A nanobody against a DUF2147 domain-containing protein from Oceanospirillales

The surface covered by the nanobody ran across several strands of the target, a DUF2147 domain-containing protein from Oceanospirillales, and onto neighbouring loops, mixing hydrophobic patches with acidic and basic side chains. All structures and outcomes here were computed, and no binding was measured. Nanobody residues are numbered sequentially, not by an antibody scheme.

Target sequence: MIKHTDSVKAGLYCAFTSAVFSALMAPSSYGASGIDGLWDILDDTGTLDTTLHIYQRGDTHQFEGKAVILHRPQDQGAICSGCSGERYNQPIKGMIVLENMEKSPKRNAWYGRVLDPESGKTYSARLVSTNDNNALELCVYIATDRFCLSRQTWTRSKFTLPEG

Starting nanobody: QVQLQESGGGLVQAGDSLRLSCAASGRTANLNSMGWFRQAPGKEREFVAASERTNEIADSVKGRFTISRNNAKNTVYLQMNSLKPEDTAVYYCVASLASNSFRISSFENLIYWGQGTQVTVSS

This is the structural model for those sequences.
Amino acid sequence: MIKHTDSVKAGLYCAFTSAVFSALMAPSSYGASGIDGLWDILDDTGTLDTTLHIYQRGDTHQFEGKAVILHRPQDQGAICSGCSGERYNQPIKGMIVLENMEKSPKRNAWYGRVLDPESGKTYSARLVSTNDNNALELCVYIATDRFCLSRQTWTRSKFTLPEG
Amino acid sequence: QVQLQESGGGLVQAGDSLRLSCAASGRTANLNSMGWFRQAPGKEREFVAASERTNEIADSVKGRFTISRNNAKNTVYLQMNSLKPEDTAVYYCVASLASNSFRISSFENLIYWGQGTQVTVSS
Repeated sequence: MIKHTDSVKAGLYCAFTSAVFSALMAPSSYGASGIDGLWDILDDTGTLDTTLHIYQRGDTHQFEGKAVILHRPQDQGAICSGCSGERYNQPIKGMIVLENMEKSPKRNAWYGRVLDPESGKTYSARLVSTNDNNALELCVYIATDRFCLSRQTWTRSKFTLPEG
Repeated sequence: QVQLQESGGGLVQAGDSLRLSCAASGRTANLNSMGWFRQAPGKEREFVAASERTNEIADSVKGRFTISRNNAKNTVYLQMNSLKPEDTAVYYCVASLASNSFRISSFENLIYWGQGTQVTVSS
């Protein structure tokens, strides 16, 4: 019941956090146009491959994305052997694969970096919210998002992460 | 698995026109985008034009260059008008294959580049 801090009745938490939330997270009502949340990625055969959790990094205007679920059995235990630095040989599950995604002032699009966890290479990325915020279109590019190296459509996941 | 064959480069004078062609062959069933990049000496490779869902043209050549595509021949064309010395570069054809997989581990397996054709514009 209480997920709802908009429900003061369920606990002491609700009323105060709602007010503070409004002050800190001005327009959480923008969820319909944002990239935050859980997103499902299908492979080319239509089989569920990965779920990403996209979230705002602290109080910055930047978003990150973690690969929170690897759905294929053969991917369990996968590591990024091609990564550099702190990600070298680390598990892909839980790894930040989208970084520094910032909203464009000119378009309903977010720009940043995407990691290919198999090769360890990073590329420029553009995300556009579509289908009434039920899908994201990804363009992976090198020099310009006018020519995508890879174009993908991600769909909003039916799952929610447990708190904590 | 995709080969790109470029043609049409050369030496021309400022104000002249030139038409580049690039034909894709091989495994072209999932061919998605075709386009052109260029690289001048000492500079990084830069976008010129692409044909995908819409035609895209770089701002620096808008109004002078146009892109067209013959899907039946898997061929893309770059019409370059009113050429200027600053257009001197190696022009590379590029093509991408469609993929929806999160497994983007081989972008280079989804992207093919031509060997490039020199365009030199003298004053």

At the start, the nanobody's framework and CDR2 met the target loop carrying Arg146 and Phe147, with Ser33 of CDR1 also touching Phe147. CDR3 lay across the strands and reached the acidic loop residues Asp44 and Glu118. Every mutation below was made in the nanobody, on the best design so far.

The Ala58Glu variant's predicted affinity seemed about the same as that of the starting design. In CDR2, alanine had only grazed the target's Arg146, whereas glutamate formed a salt bridge with it. The nanobody's Glu56 and Asp59 already paired with that arginine, so a third acid may have had little to add. Alanine stayed.

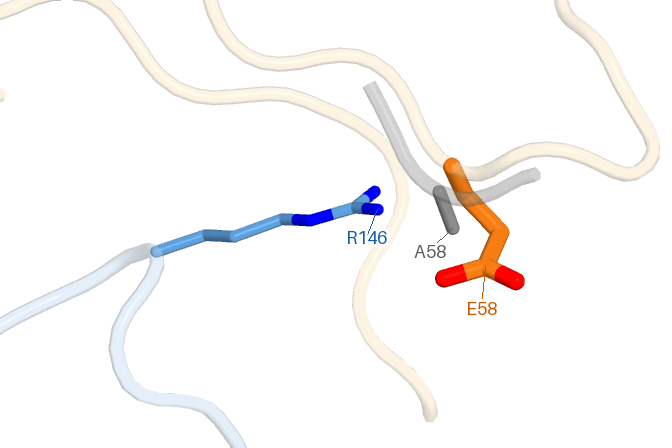
Ala58Glu beside target Arg146, with the old side chain in gray, the new one in orange and target residues in blue. Throughout, dashed lines are the polar contacts of just the one model drawn; some don't hold up in repeat predictions, and the text doesn't count them.

The Ser99Gly variant, set against the starting design, was modelled as a roughly equivalent binder. This CDR3 serine had hydrogen-bonded to the target's Asp44, while glycine only brushed Arg151 and Gln152. The nanobody's Asn100 also lost its backbone bond to Asp44, but its Phe102, Ser106 and Phe107 gained contacts, which perhaps compensated. Serine stayed.

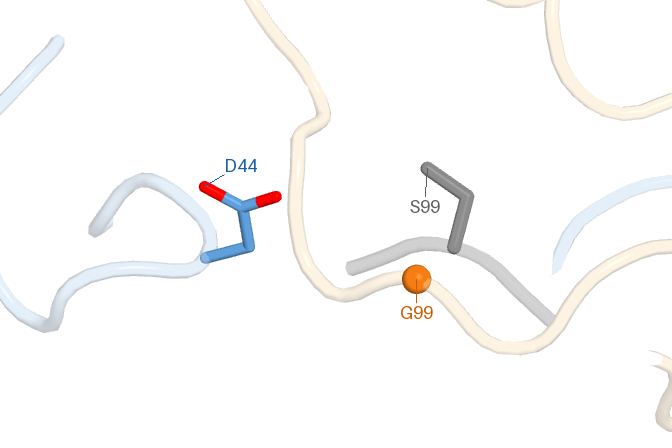
Ser99Gly with target Asp44.

Logged Arg53Lys in CDR2. Predicted affinity for the target: about unchanged. Arginine had formed a salt bridge with the target's Glu137 but also lay near the like-charged Arg151. Lysine made no lasting contact, so an attraction and a repulsion may have disappeared together. The mutation was not kept.

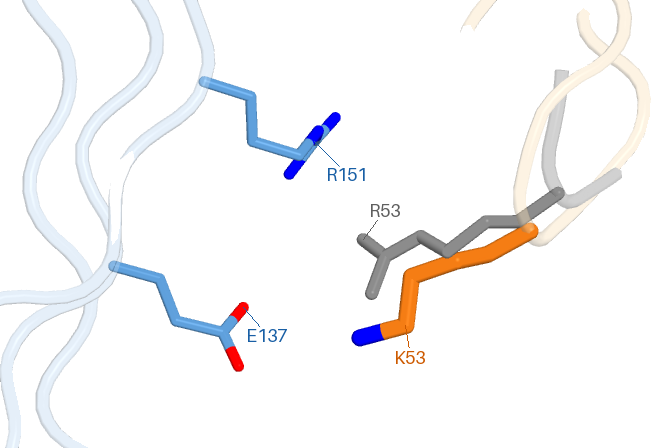
Arg53Lys with target Glu137 and Arg151.

In the Ser106Pro variant, computed binding was stronger than in the starting design. This CDR3 serine had scarcely reached the target's Asp116, whereas proline packed against Glu118 and Ser119. The nanobody's Phe102 also gained packing on target Pro117, and its Ile111 on Phe147. Proline restricts the backbone and may have held CDR3 in a shape suited to this target loop. The variant became the best design so far.

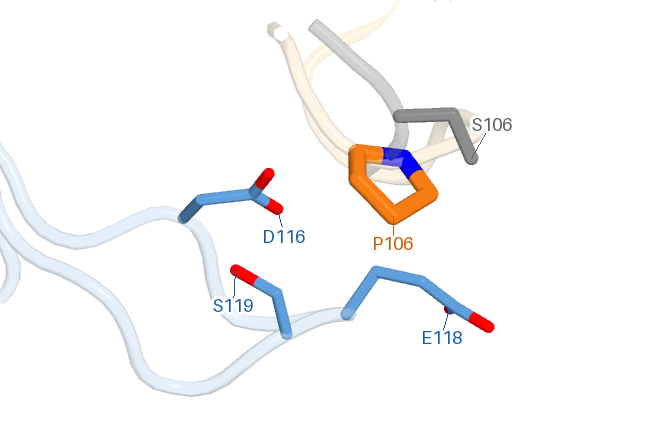
Ser106Pro with target Asp116, Glu118 and Ser119.

The Phe107Ile variant's predicted affinity appeared lower than that of the best design so far. The CDR3 phenylalanine had packed against the target's Asp116, Tyr123, Val140 and Ser150, with a backbone hydrogen bond to Asp116. Isoleucine packed only on Ile142, and the salt bridge from nanobody Glu108 to target Lys121 disappeared. Despite new contacts from the nanobody's Arg103 and Ile104, a smaller, branched side chain apparently could not replace the broad ring. Phenylalanine stayed.

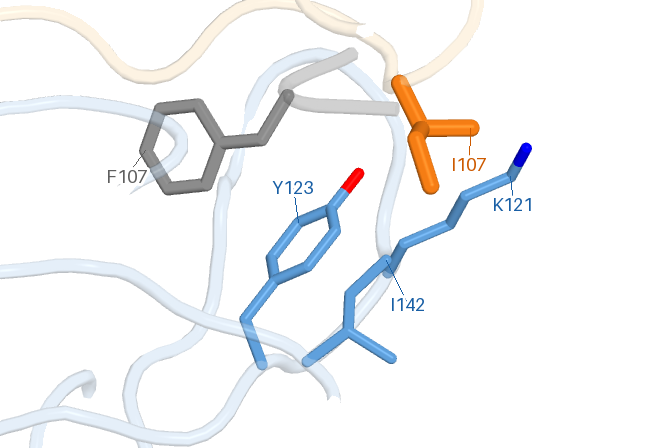
Phe107Ile with target Lys121, Tyr123 and Ile142, the earlier binder laid onto the new pose.

The Ser99Pro variant, set against the best design so far, was a weaker binder in the model. Serine now touched the target only lightly, and proline packed on its Ser150. However, nanobody Asn100 and Phe107 lost their backbone bonds to Asp44 and Asp116, and Pro106 came off Glu118. Since glycine had been tolerated here, proline's rigidity was a likelier cause than the missing hydroxyl. It was dropped.

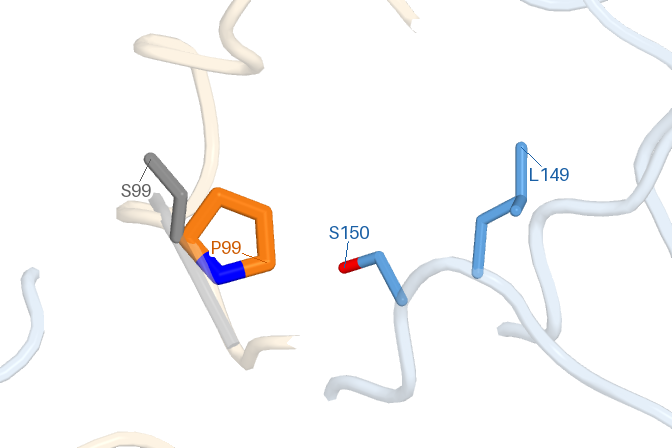
Ser99Pro with target Leu149 and Ser150, the earlier binder laid onto the new pose.

Logged Phe102Tyr in CDR3. Predicted affinity for the target: worsened. Phenylalanine had nestled against the target's Ile41, Val97, Pro117 and Trp154, but tyrosine only skimmed Ile41, Asp49 and Gln152. The same three CDR3 contacts were lost as with Ser99Pro. This nonpolar pocket probably had neither room nor a partner for the hydroxyl, and phenylalanine was retained.

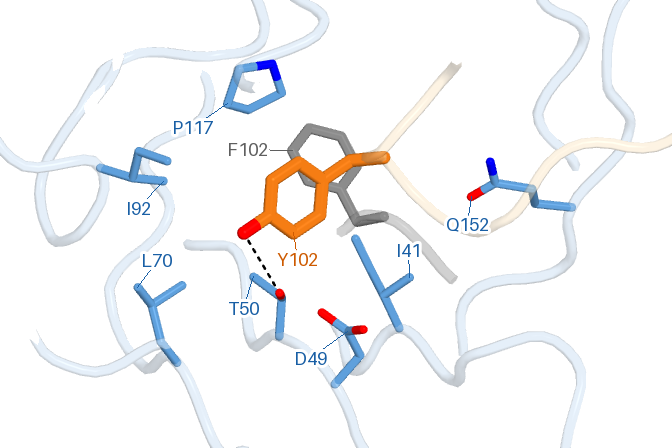
Phe102Tyr with nearby target residues including Ile41, Asp49, Pro117 and Gln152.

In the Glu108Leu variant, binding was expected to be weaker than in the best design so far. The CDR3 glutamate had formed a salt bridge with the target's Lys121, which leucine cannot do. The variant could not be placed on the target with confidence, so its contacts were unknown and the lost charge pair was only a plausible explanation. Glutamate stayed.

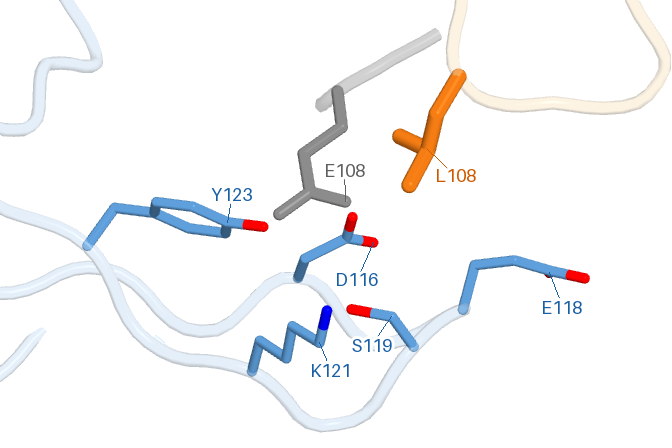
Glu108Leu with target residues including Lys121 and Tyr123, the variant laid onto the earlier design's pose.

The Ser96Gln variant's computed affinity seemed higher than that of the best design so far. Serine, near the start of CDR3, had hardly reached the target's Phe147, Cys148 and Leu149. Glutamine packed on Phe147, suggesting that its extra length filled space beside the ring. It was carried forward with Pro106.

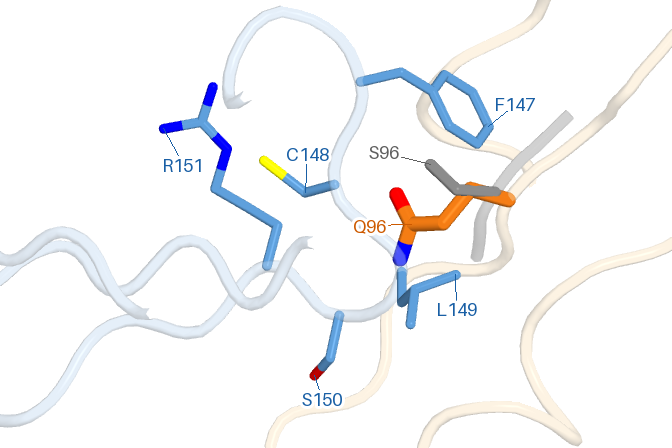
Ser96Gln beside the target stretch from Phe147 to Arg151.

The Phe107Ile variant, now made with Gln96 present, was predicted to bind far more weakly than the best design so far. Of the phenylalanine's target partners, isoleucine kept only Tyr123, and the backbone bond to Asp116 went. Nanobody Ser33 also left Phe147, and Asn100 lost Leu42 and Gln152, although Arg103 gained a salt bridge with Asp49. Such scattered losses suggested that the ring helped seat the whole binder, and it was again retained.

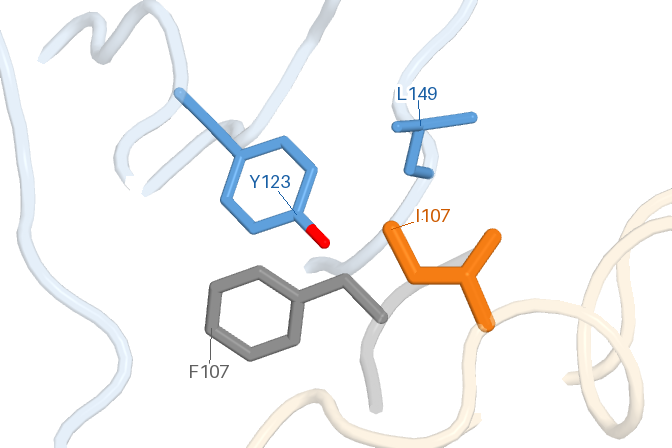
Phe107Ile with target Tyr123 and Leu149, the earlier binder laid onto the new pose.

Logged Ile104Gly in CDR3. Predicted affinity for the target: improved. Isoleucine had packed on the target's Arg72, whereas glycine made a backbone hydrogen bond to Glu118. Nanobody Phe102 gained a backbone bond to Asp49 and packing on Thr50, and Gln96 reached Leu149, though Arg103 left Ile92. Shedding the side chain probably let the loop settle closer to this polar surface. Gly104 joined Gln96 and Pro106.

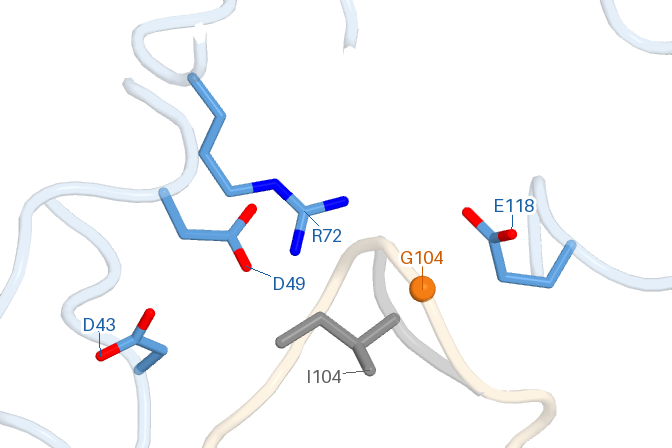
Ile104Gly with target Asp43, Asp49, Arg72 and Glu118.

In the Asn100Thr variant, modelled binding was weaker than in the best design so far. The CDR3 asparagine had hydrogen-bonded to the target backbone at Leu42 and Thr153, packed on Gln152 and bonded to Asp44 through its own backbone. Threonine kept the Leu42 and Asp44 bonds and added others to Asp43 and Asp44, but lost Thr153 and Gln152. Bridging the two strands apparently mattered more than extra bonds on one side. Asparagine stayed.

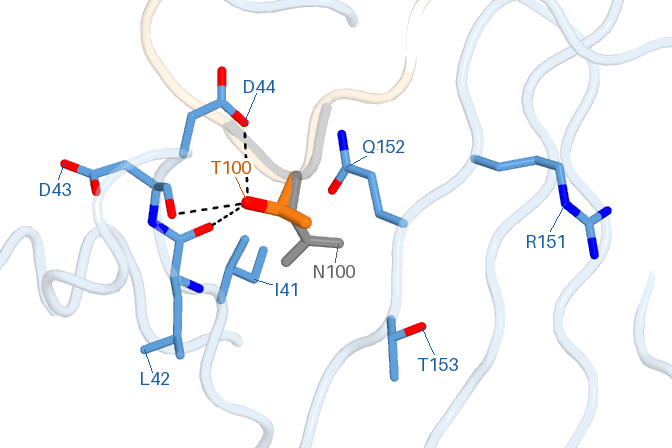
Asn100Thr with target residues including Leu42, Asp43, Asp44, Gln152 and Thr153.

The Glu52Asp variant's predicted affinity appeared to match that of the best design so far. In CDR2, the shorter acid gave up glutamate's packing on the target's Arg151 but preserved the salt bridge, so length seemed to matter little. The mutation was not adopted.

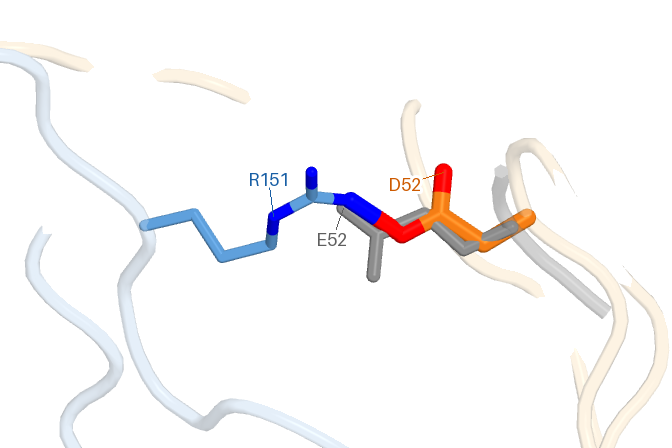
Glu52Asp with target Arg151.

The Glu108Thr variant, set against the best design so far, was computed to be a weaker binder. Glutamate had both paired with the target's Lys121 and hydrogen-bonded to Tyr123. Threonine merely grazed Tyr123 and Leu149, and nanobody Gln96 lost its packing on Leu149. With neither leucine nor threonine serving, this site seemed to need an acid, and glutamate stayed.

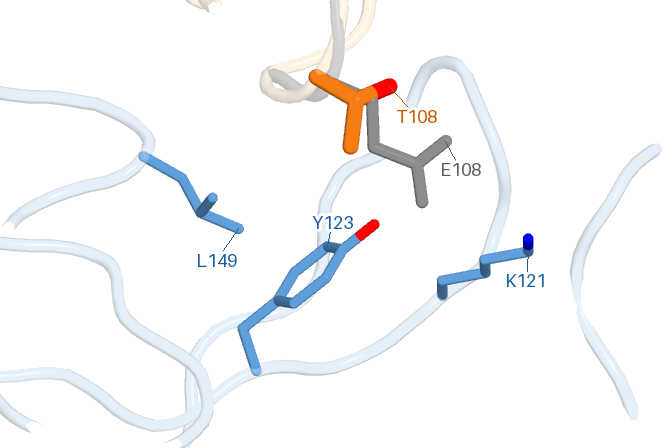
Glu108Thr with target Lys121, Tyr123 and Leu149.

Logged Arg103Lys in CDR3. Predicted affinity for the target: reduced. Arginine had packed on the target's Asp49 and Asp75 and formed salt bridges with Asp75 and Glu118, despite lying near Arg72. Lysine kept the backbone bond to Asp49 and found some new contacts, but its only salt bridge was with Glu118. Arginine's wide guanidinium group was probably better at spanning two acids, and it was retained.

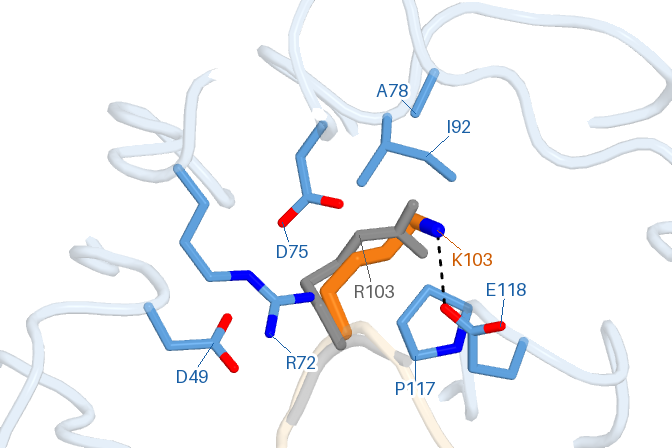
Arg103Lys with target residues including Asp49, Arg72, Asp75 and Glu118.

In the Ser33Phe variant, predicted binding was about as strong as in the best design so far. The CDR1 serine had packed on the target's Phe147, and phenylalanine extended this to Cys148 and Arg151. Nanobody Gln96 lost its own packing on Phe147, however, so one contact may simply have replaced another. Serine stayed.

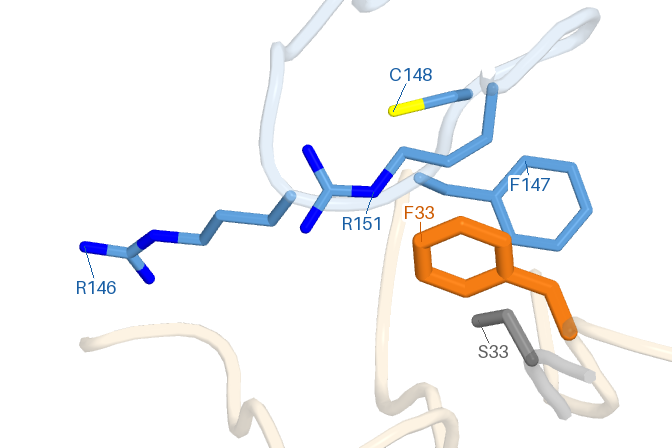
Ser33Phe with target Arg146, Phe147, Cys148 and Arg151.

The Asn100His variant's modelled affinity seemed lower than that of the best design so far. Histidine kept only the backbone bond to the target's Asp44, giving up Leu42, Gln152 and Thr153, and nanobody Ser101 lost its backbone bond to Gln152. Like threonine, the bulkier ring did not link the two strands, which pointed to a need for asparagine's compact amide. The mutation was dropped.

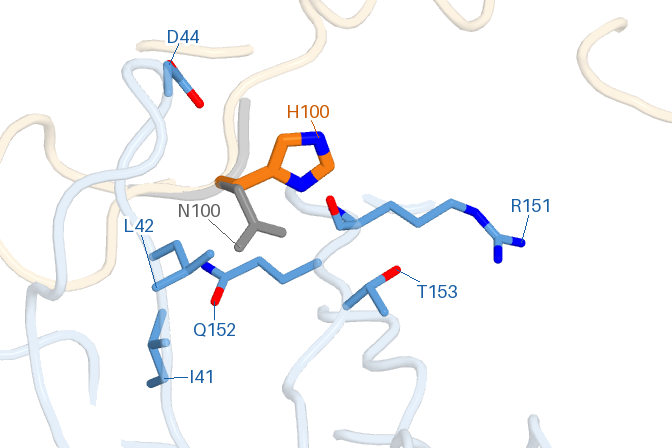
Asn100His with target residues including Leu42, Asp44, Gln152 and Thr153.

The Val94Leu variant, set against the best design so far, was predicted to be a weaker binder. At the base of CDR3, both valine and leucine packed on the target's Phe147, so the contacts did not explain the difference. Valine stayed.

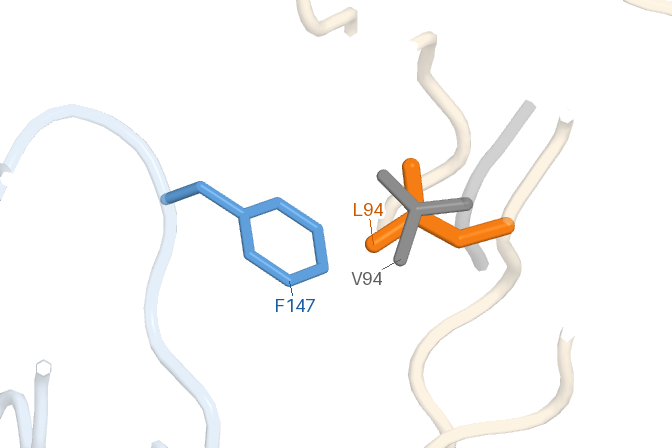
Val94Leu with target Phe147.

The best design overall was Ser96Gln/Ile104Gly/Ser106Pro. It was predicted to bind far better than the starting nanobody, and its interface was modelled with confidence.

Final nanobody: QVQLQESGGGLVQAGDSLRLSCAASGRTANLNSMGWFRQAPGKEREFVAASERTNEIADSVKGRFTISRNNAKNTVYLQMNSLKPEDTAVYYCVAQLASNSFRGSPFENLIYWGQGTQVTVSS

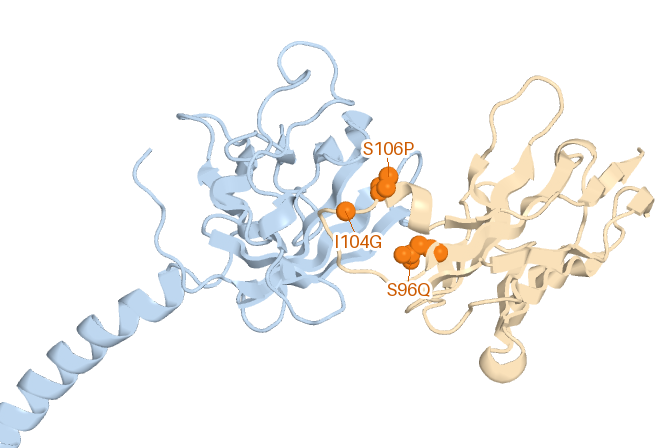
The whole final complex, with the target in pale blue, the nanobody in pale orange and the side chains that differ from the start as orange spheres.

For this target, the predictions favored an interface carried largely by CDR3. They preferred phenylalanine at nanobody position 102, in the pocket of target Ile41, Val97, Pro117 and Trp154, and another at 107, against Tyr123 and Val140. The favored polar anchors were nanobody Asn100 linking the target backbone at Leu42 and Thr153, Arg103 spanning Asp75 and Glu118, and Glu108 meeting Lys121 and Tyr123. Glycine at 104 and proline at 106 suited the target loop around Glu118, while glutamine at 96 and valine at 94 suited Phe147.

The predictions were largely indifferent to the CDR1 and CDR2 changes tried, including an extra salt bridge and a larger ring. They argued against proline at 99, a hydroxyl on the ring at 102, isoleucine at 107 and loss of the acid at 108. Even modest swaps, such as lysine at 103, threonine or histidine at 100 and leucine at 94, were expected to weaken binding.